Engineer: The target is an NlpC/P60 domain-containing protein from Pseudomonadota, or possibly one domain of it: MATASPNSITTSTAITWLMSSPNLSTPSMAQTNKIIELARECLGTPFVHQGRICGVAMDCAGVLVHVLKGLNLPYNDQKGYPCRPYKGLLEKGLSEQPHLQEILLSELSAGDVVLFRIETAPRHLGIYTGENVIHAYKDTGRVIEQSFKPWTSQLKHVYRIVE

The starting design is a 66-residue minibinder: MNLRVREERKYKKGTKKYREAKKFILELAKEPSFENTEEGNALTVSRPLLLYIIGNGIITVREFEN

Structure prediction before any mutation:
């Protein structure tokens, strides 16, 4: 459901200006809180490649899929990808999501999807909480929530979930 | 070697989570690769050391400490 537009005038005479009006892009506090709540439902889930089931198996994309599913938003879920995604594969997959919009790094906000570079390529993603990141990280073997600060230098892209 | 359980989750037959988990676990391995135990048929998954057990109307997800 869309929120109120600042440009709502009349329906009969304003067609042209409606075509030029920007869409809503700023997430509500309620949506942000729900995104983080959904991501936190996955905490402790074992890391298994291509896992998509909270409590049973998750990989890094699985947490995002869980969040989008919980928001009742359509998503494309590509399966069959390798354990170490080829350069550009995660970026391509995220760019194809109908409800993700790429955001400037400087505009990172709670509830955003963060894509990290590991070694030479973007390979890992998580959900930013404003202080922490929630992610299914292979090295710890499970979905964890940890401080975002150590990951700052590896941040490559930010995506915002938009309705 | 002593294996300490870090975390364990159980899902009962008849729930959506059980159905989804069963489908995933069976796709991960063929039936003959399961090991029979008193708790049911178990599949060991490395990294982390992880056991999926299907039996007695329950799916158990058991994670061990390293």
């Amino acid at each position: 459901m869309a929120t109120a537009s600042p440009n709502s005038i009349t329906t009969s005479t304003a067609i042209t200006w409606l075509m030029s009006s920007p869409n809503l892009s700023t997430p509500s506090m309620a949506q942000t809180n729900k995104i983080i709540e959904l991501a936190r439902e996955c905490l402790g889930t074992p890391f298994v490649h291509q896992g998509r089931i909270c409590g049973v198996a998750m990989d890094c994309a699985g947490v995002l899929v869980h969040v989008l599913k919980g928001l009742n938003l359509p998503y494309n879920d590509q399966k069959g990808y390798p354990c170490r995604p080829y350069k550009g594969l995660l970026e391509k997959g995220l760019s194809e999501q109908p409800h993700l919009q790429e955001i400037l790094l400087s505009e990172l906000s709670a509830g955003d999807v963060v894509l990290f570079r590991i070694e030479t390529a973007p390979r890992h993603l998580g959900i930013y909480t404003g202080e922490n990141v929630i992610h299914a990280y292979k090295d710890t073997g499970r979905v964890i929530e940890q401080s975002f600060k150590p990951w700052t230098s590896q941040l490559k892209h930010v995506y915002r979930i938009v309705e | 070697m002593n294996l300490r359980v870090r975390e364990e989750r159980k899902y009962k037959k008849g729930t959506k989570k059980y159905r989804e988990a069963k489908k995933f676990i069976l796709e991960l391995a063929k039936e003959p690769s399961f090991e029979n135990t008193e708790e049911g048929n178990a599949l060991t998954v490395s990294r982390p050391l992880l056991l999926y057990i299907i039996g007695n109307g329950i799916i158990t997800v058991r994670e061990f400490e390293n």

How does it sit?

Analyst: Nothing here has been measured; both the structures and the effects on binding are predictions. The binder lies mainly against the target's loops from Gly44 to Ala57. Binder Tyr11, Ala21, Tyr52 and Val61 gather around target Val56, while binder Phe24 covers target Val48, Gly51, Ile53 and Ala57. At one edge, binder Arg6 and Glu63 meet target Arg142.

Engineer: Take R6I+R9E+E20F. Arg6 lies against target Arg142, Arg9 hydrogen-bonds to the backbone of target Gly44 and touches Gly55, and Glu20 grazes target Ile53.

Analyst: This mutant is expected to be a far weaker binder, with no reliable placement on the target. Losing the arginine contacts may outweigh any relief of charge repulsion, but the mutations cannot be judged separately.

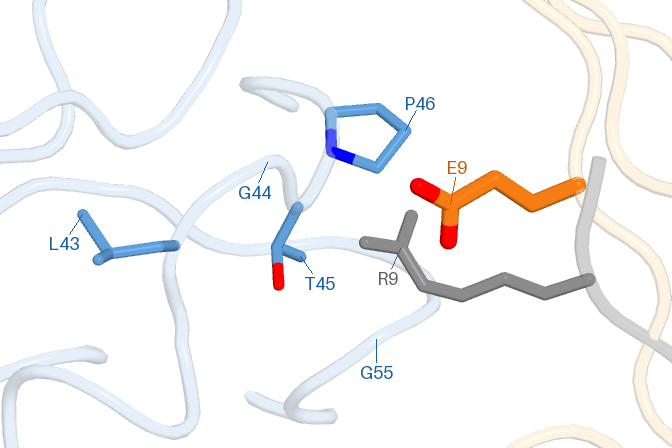
R9E beside target Gly44 and Gly55, with the old side chain gray, the new one orange and target residues blue. In every panel, a dashed line is a polar contact in that particular model; the text goes by what most predictions agree on, which may be fewer bonds.

Engineer: What about E7Y? Glu7, in the binder's first strand, has no consistent target contact.

Analyst: It is expected to reduce affinity sharply. The binding position becomes uncertain, and the contacts do not explain why.

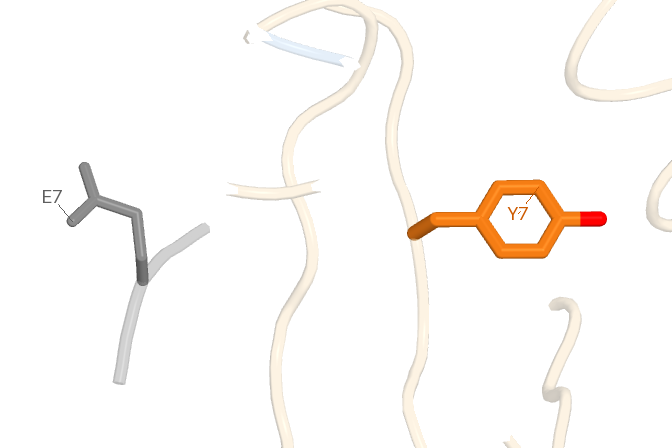
E7Y overlaid on the earlier design's pose, with no target residue near enough to draw.

Engineer: And F34W, at a binder loop position where phenylalanine makes no lasting contact?

Analyst: That is expected to enhance affinity, and the mutant becomes the current lead. Trp34 has no stable target contact here either, so the gain is unexplained.

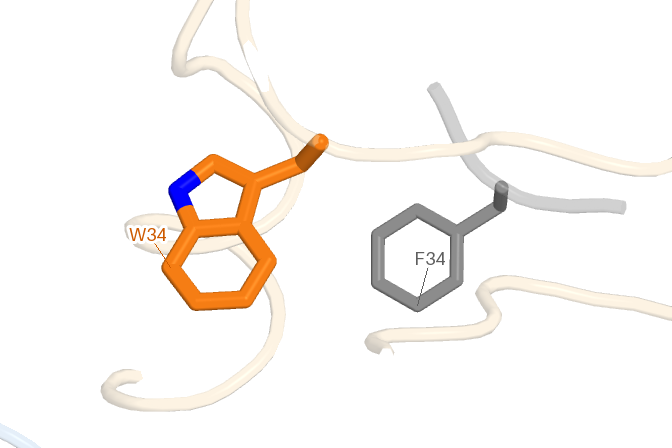
F34W with the old binder overlaid on the new pose and no target residue within drawing range.

Engineer: Next is L28K+E63Q. Leu28, on the binder's helix, brushes target Val48, and Glu63, in the fifth strand, forms a salt bridge with target Arg142.

Analyst: A stronger binder is expected, and both mutations carry forward. Lys28 rests against target Val48 and hydrogen-bonds to the His49 backbone. Gln63 bonds to the target's Gly44 backbone and touches Pro46. Binder Val61 also reaches that proline, and binder Arg9 shifts its bond to target Leu43. The new contacts plausibly repay the lost salt bridge, though neither mutation can take the credit alone.

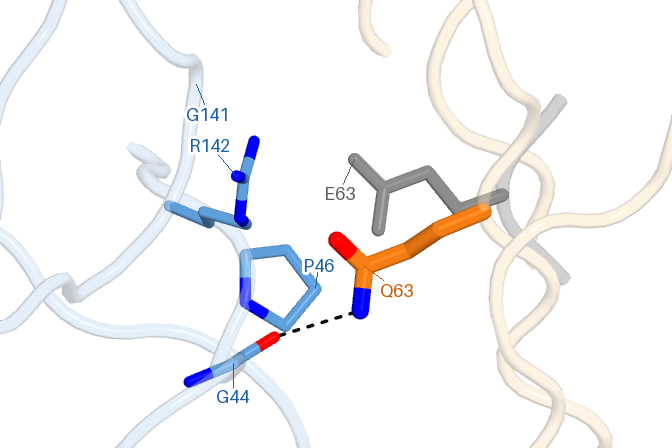
E63Q with target Gly44, Pro46, Gly141 and Arg142.

Engineer: How about A21Q+F24V+V61L? Ala21 touches target Val56, Phe24 spans the target patch around Val48 and Ile53, and Val61 meets target Pro46 and Val56.

Analyst: Together they are expected to reduce affinity greatly, and no dependable complex emerges. Larger residues may crowd target Val56, or valine may leave the aromatic ring's patch uncovered.

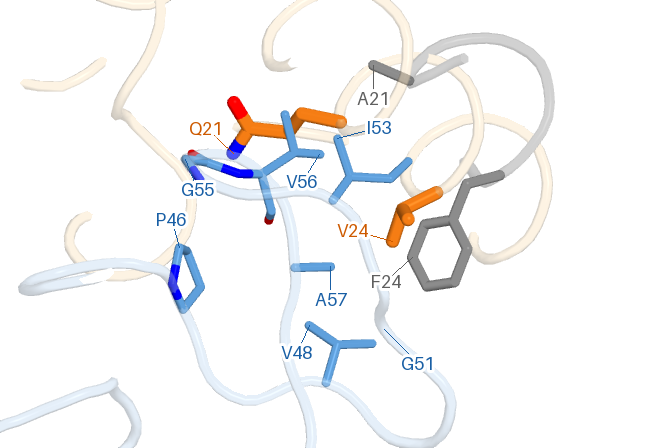
F24V and A21Q overlaid on the earlier pose, near target Val48, Ile53 and Val56.

Engineer: What does Y11F do? Tyr11, in the first strand, hydrogen-bonds to the backbone of target Gly55 and leans on Val56.

Analyst: The mutant is expected to be a weaker binder. Phe11 touches both target residues but lacks the hydroxyl for the hydrogen bond, which probably matters in this design.

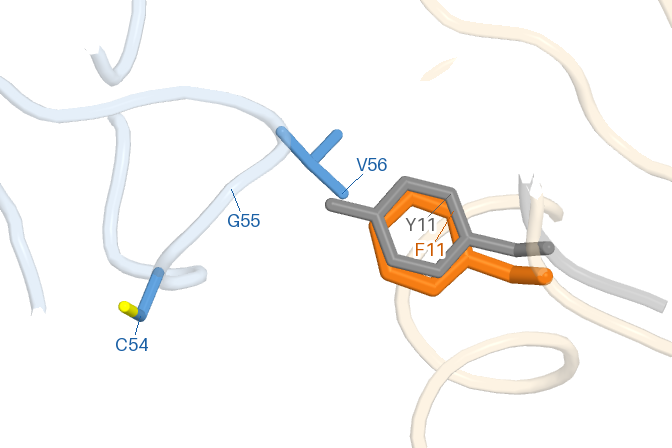
Y11F beside target Cys54, Gly55 and Val56.

Engineer: And Y52R? Tyr52, in the fourth strand, lies against target Val56 and bonds to its backbone.

Analyst: It is expected to reduce affinity severely, leaving no trustworthy binding position. Arginine can donate hydrogen bonds, but its flexible, charged side chain is probably a poor substitute for a ring against valine.

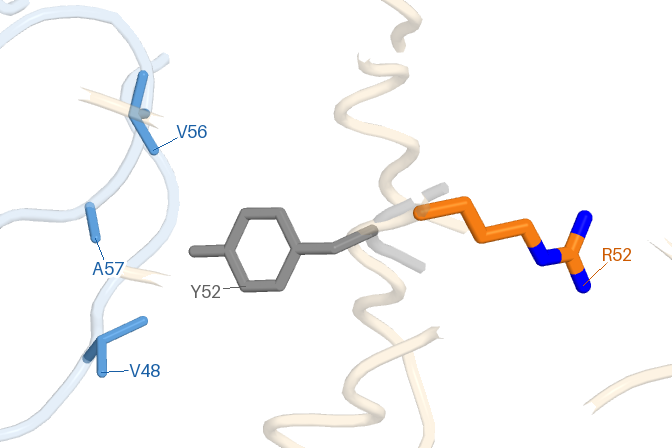
Y52R with target Val48, Val56 and Ala57.

Engineer: Suppose E7Y goes into the current lead, where Glu7 lightly touches target Gly44.

Analyst: Here it is expected to enhance affinity, and it is kept. Tyr7 lies across target Gly44, Thr45, Pro46 and Gly55, bonding to the Gly55 backbone. Binder Arg6 gains a bond to the backbone of target Thr140, and binder Gln63 moves its bond to target Gly141, while binder Arg9 loses its hold on target Leu43 and Gly55. Glycines leave backbone exposed, which likely suits a flat ring. Since the same mutation fares badly in the starting design, the intervening changes seem to make this contact possible.

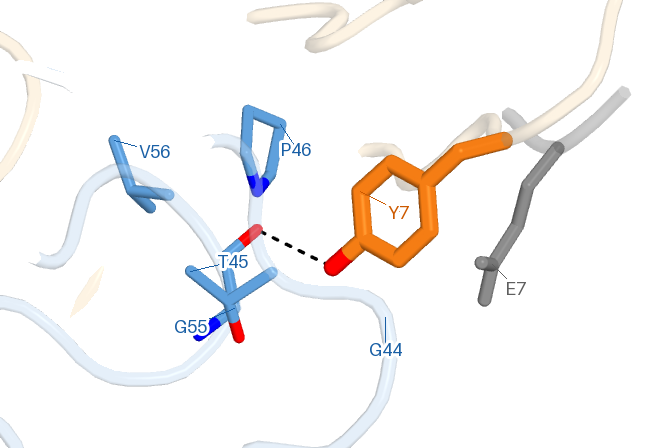
E7Y with target Gly44, Thr45, Pro46 and Gly55.

Engineer: With Tyr7 present, what about Y11F? Tyr11 still bonds to target Gly55 and touches Val56.

Analyst: Weaker binding is again expected. Phe11 contacts both without the hydrogen bond. Binder Lys17 also loses contact with target Val56, and binder Lys28 its bond to target His49, so the hydroxyl may help seat this version of the binder.

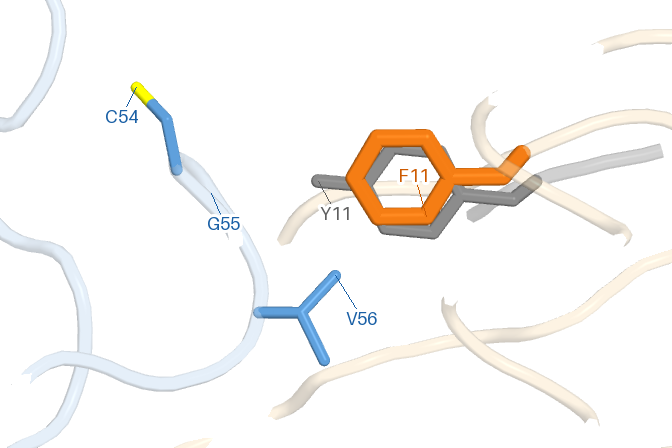
Y11F near target Cys54, Gly55 and Val56.

Engineer: Consider N36Y+L50I+N56D. Leu50, in the fourth strand, touches target Pro46. Binder Asn36, in the second strand, and Asn56, in a loop, have no regular target partners.

Analyst: This is expected to be a stronger binder, and it becomes the current lead. Ile50 stays on target Pro46, the other new residues still make no consistent contact, and binder Tyr11 adds packing against target Gly55. Isoleucine and tyrosine suit strands and might steady the fold, but no single mutation is isolated.

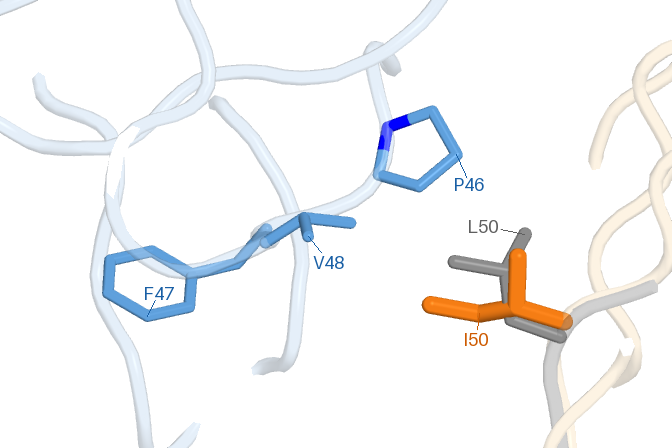
L50I with target Pro46, Phe47 and Val48.

Engineer: What about Y52H, where tyrosine both covers target Val56 and bonds to its backbone?

Analyst: A much weaker binder is expected. His52 preserves the hydrogen bond but loses the packing, and binder Glu20 replaces Lys17 against target Ile53. Together with the arginine mutant, this suggests that the position needs a large ring's nonpolar surface, and that a hydrogen bond alone is insufficient.

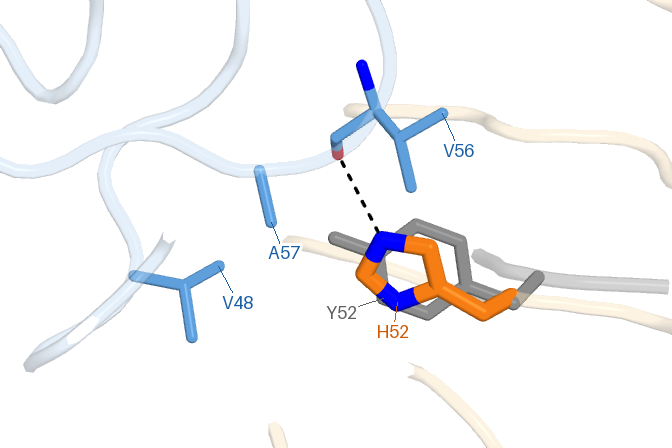
Y52H beside target Val48, Val56 and Ala57.

Engineer: And R9Q? Arg9 now only skims target Gly55.

Analyst: Affinity is expected to stay about the same, so the current lead stands. Gln9 makes the same faint contact, suggesting that the positive charge contributes little here.

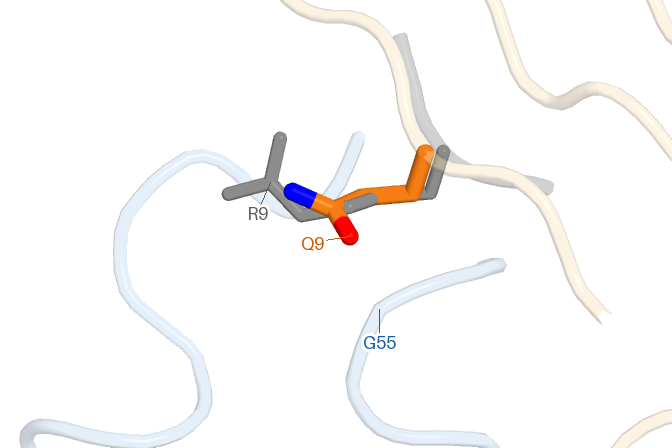
R9Q near target Gly55.

Engineer: Take A21M+F24I+Q63F. Ala21 meets target Val56, and Phe24 covers target Val48, Gly51, Ile53 and Ala57. Gln63 touches target Pro46 and bonds to the Gly141 backbone.

Analyst: The combination is expected to reduce affinity drastically, and the binder cannot be placed reliably. Like the earlier mutant at these helix positions, it enlarges Ala21 and removes the Phe24 ring, so shape may matter more than hydrophobicity alone. Losing the Gln63 bond could also contribute.

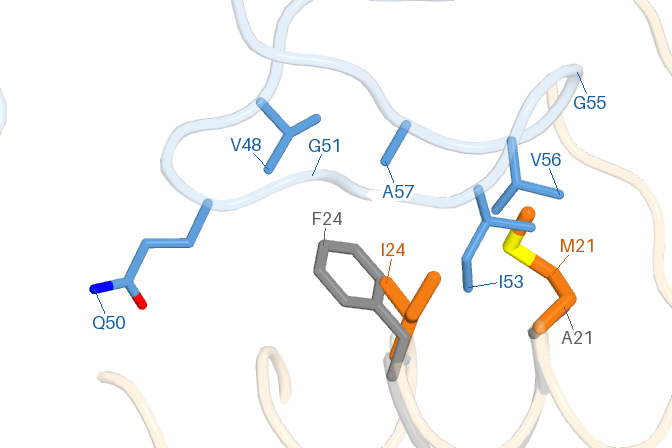
F24I and A21M overlaid on the earlier pose, near target Val48, Ile53 and Val56.

Engineer: How does R47K fare? Binder Arg47, in the third strand, just reaches target Val48.

Analyst: Little change in affinity is expected, and arginine stays. Lys47 has no persistent contact. Binder Ile50 and Val61 slip off target Pro46, and binder Tyr11 stops packing against target Gly55, so those contacts appear to have some slack.

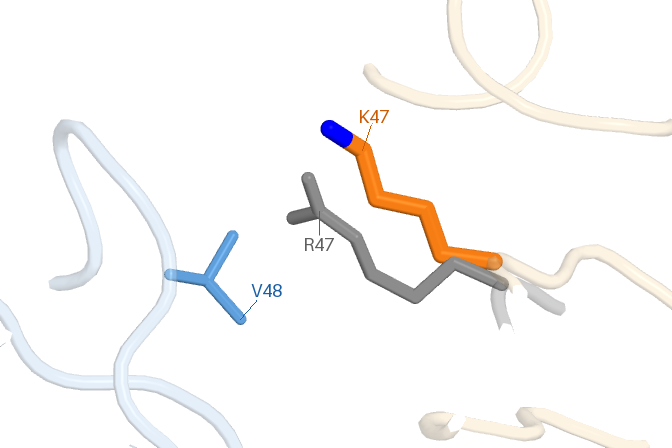
R47K near target Val48.

Engineer: What about Y7H+E20D? Tyr7 covers target Gly44 through Pro46 and bonds to Gly55, while Glu20, on the helix, grazes target Ile53.

Analyst: The mutant is expected to bind about as well as the current lead and is not adopted. His7 bonds to the backbones of target Gly44 and Gly55 and touches Pro46, but not Thr45. Asp20 remains marginal, and binder Val61 leaves target Pro46. Extra hydrogen bonding may offset the reduced packing.

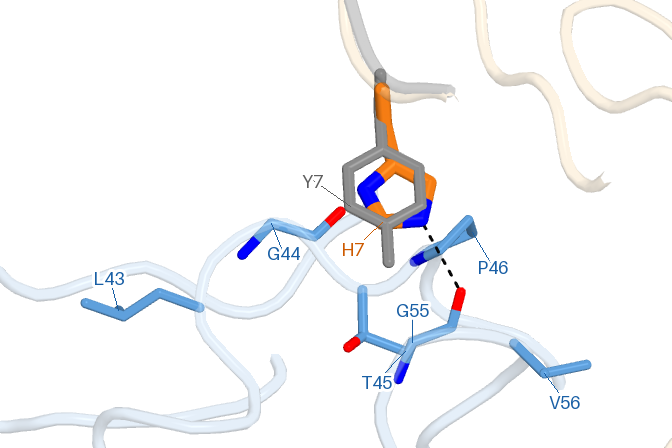
Y7H with target Gly44, Thr45, Pro46 and Gly55.

Engineer: And Y11F in this background? Tyr11 now rests on target Gly55 and Val56, besides bonding to the Gly55 backbone.

Analyst: This time affinity is expected to be essentially unchanged, though tyrosine is retained. Phe11 keeps the packing and loses the bond. The hydroxyl's value apparently depends on the surrounding design, for reasons the contacts do not settle.

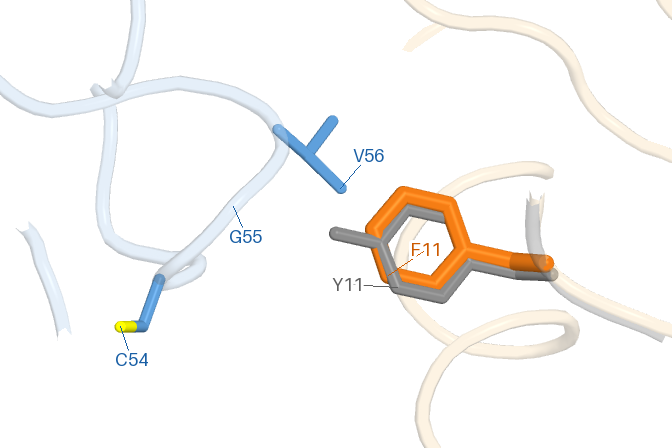
Y11F with target Cys54, Gly55 and Val56.

Engineer: What does Y7H do alone, replacing the ring that spans target Gly44 through Pro46 and bonds to Gly55?

Analyst: It is expected to leave affinity much as it is, so Tyr7 stays. His7 again bonds to both target glycines, while binder Ile50 and Val61 lose target Pro46. Either polar ring seems able to serve here.

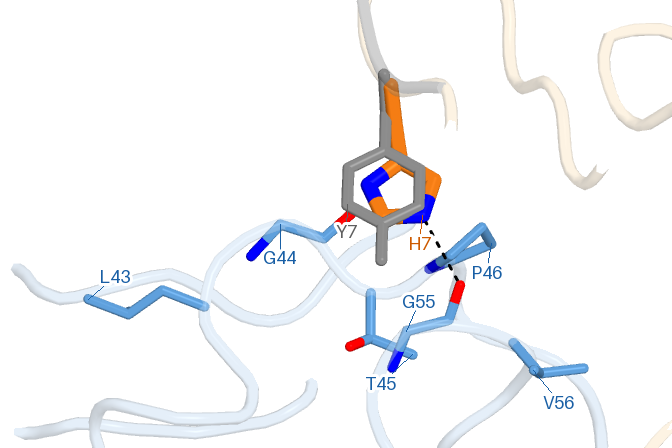
Y7H beside target Gly44, Thr45, Pro46 and Gly55.

Engineer: And E20D alone, where glutamate has only a glancing contact with target Ile53?

Analyst: No appreciable change in affinity is expected, and Glu20 remains. Aspartate keeps the charge and the slight contact, so side-chain length probably matters little there.

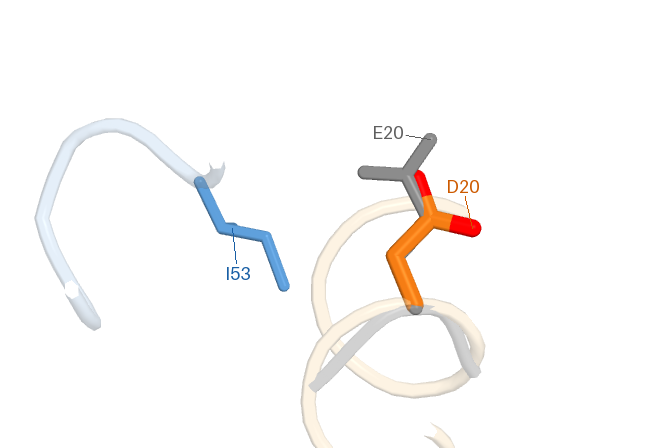
E20D near target Ile53.

Engineer: Which design comes out best overall?

Analyst: The one carrying E7Y+L28K+F34W+N36Y+L50I+N56D+E63Q: MNLRVRYERKYKKGTKKYREAKKFILEKAKEPSWEYTEEGNALTVSRPLILYIIGDGIITVRQFEN

It is expected to be a far stronger binder than the starting design. Its interface is confidently predicted, and binder Trp34 now rests against target Val48.

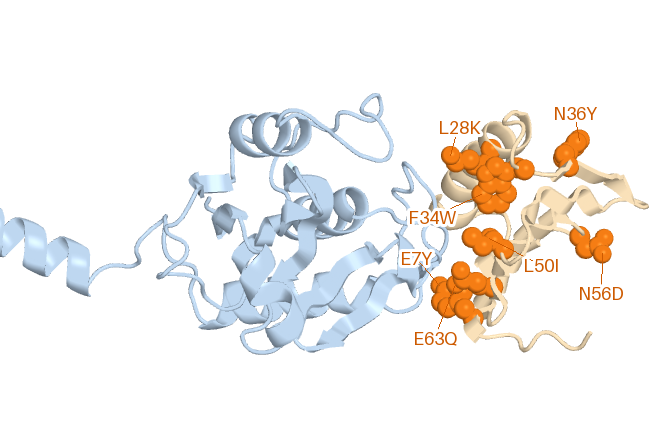
The final complex, with the target pale blue, the binder pale orange and side chains that differ from the start as orange spheres.

Engineer: So what does this target want from a binder?

Analyst: The predictions favor rings laid over its loops, paired with hydrogen bonds to exposed backbone. On the binder, that means tyrosine at 52 against target Val56, and tyrosine or histidine at 7 over target Gly44 and Gly55, provided the surrounding design accommodates a ring. Tyrosine is the safer choice at 11, since phenylalanine matches it in only one background.

Combined mutations give less direct support for a small residue at binder position 21, phenylalanine at 24, and branched hydrophobic residues at 50 and 61 near target Pro46. The same goes for Lys28 and Gln63, which reach the target's backbone. Tryptophan is favored at 34, while positions 9, 20 and 47 tolerate mild substitutions. The predictions argue against arginine or histidine at 52, against enlarging Ala21 while removing the Phe24 ring, and against assuming that a mutation behaves alike in every background.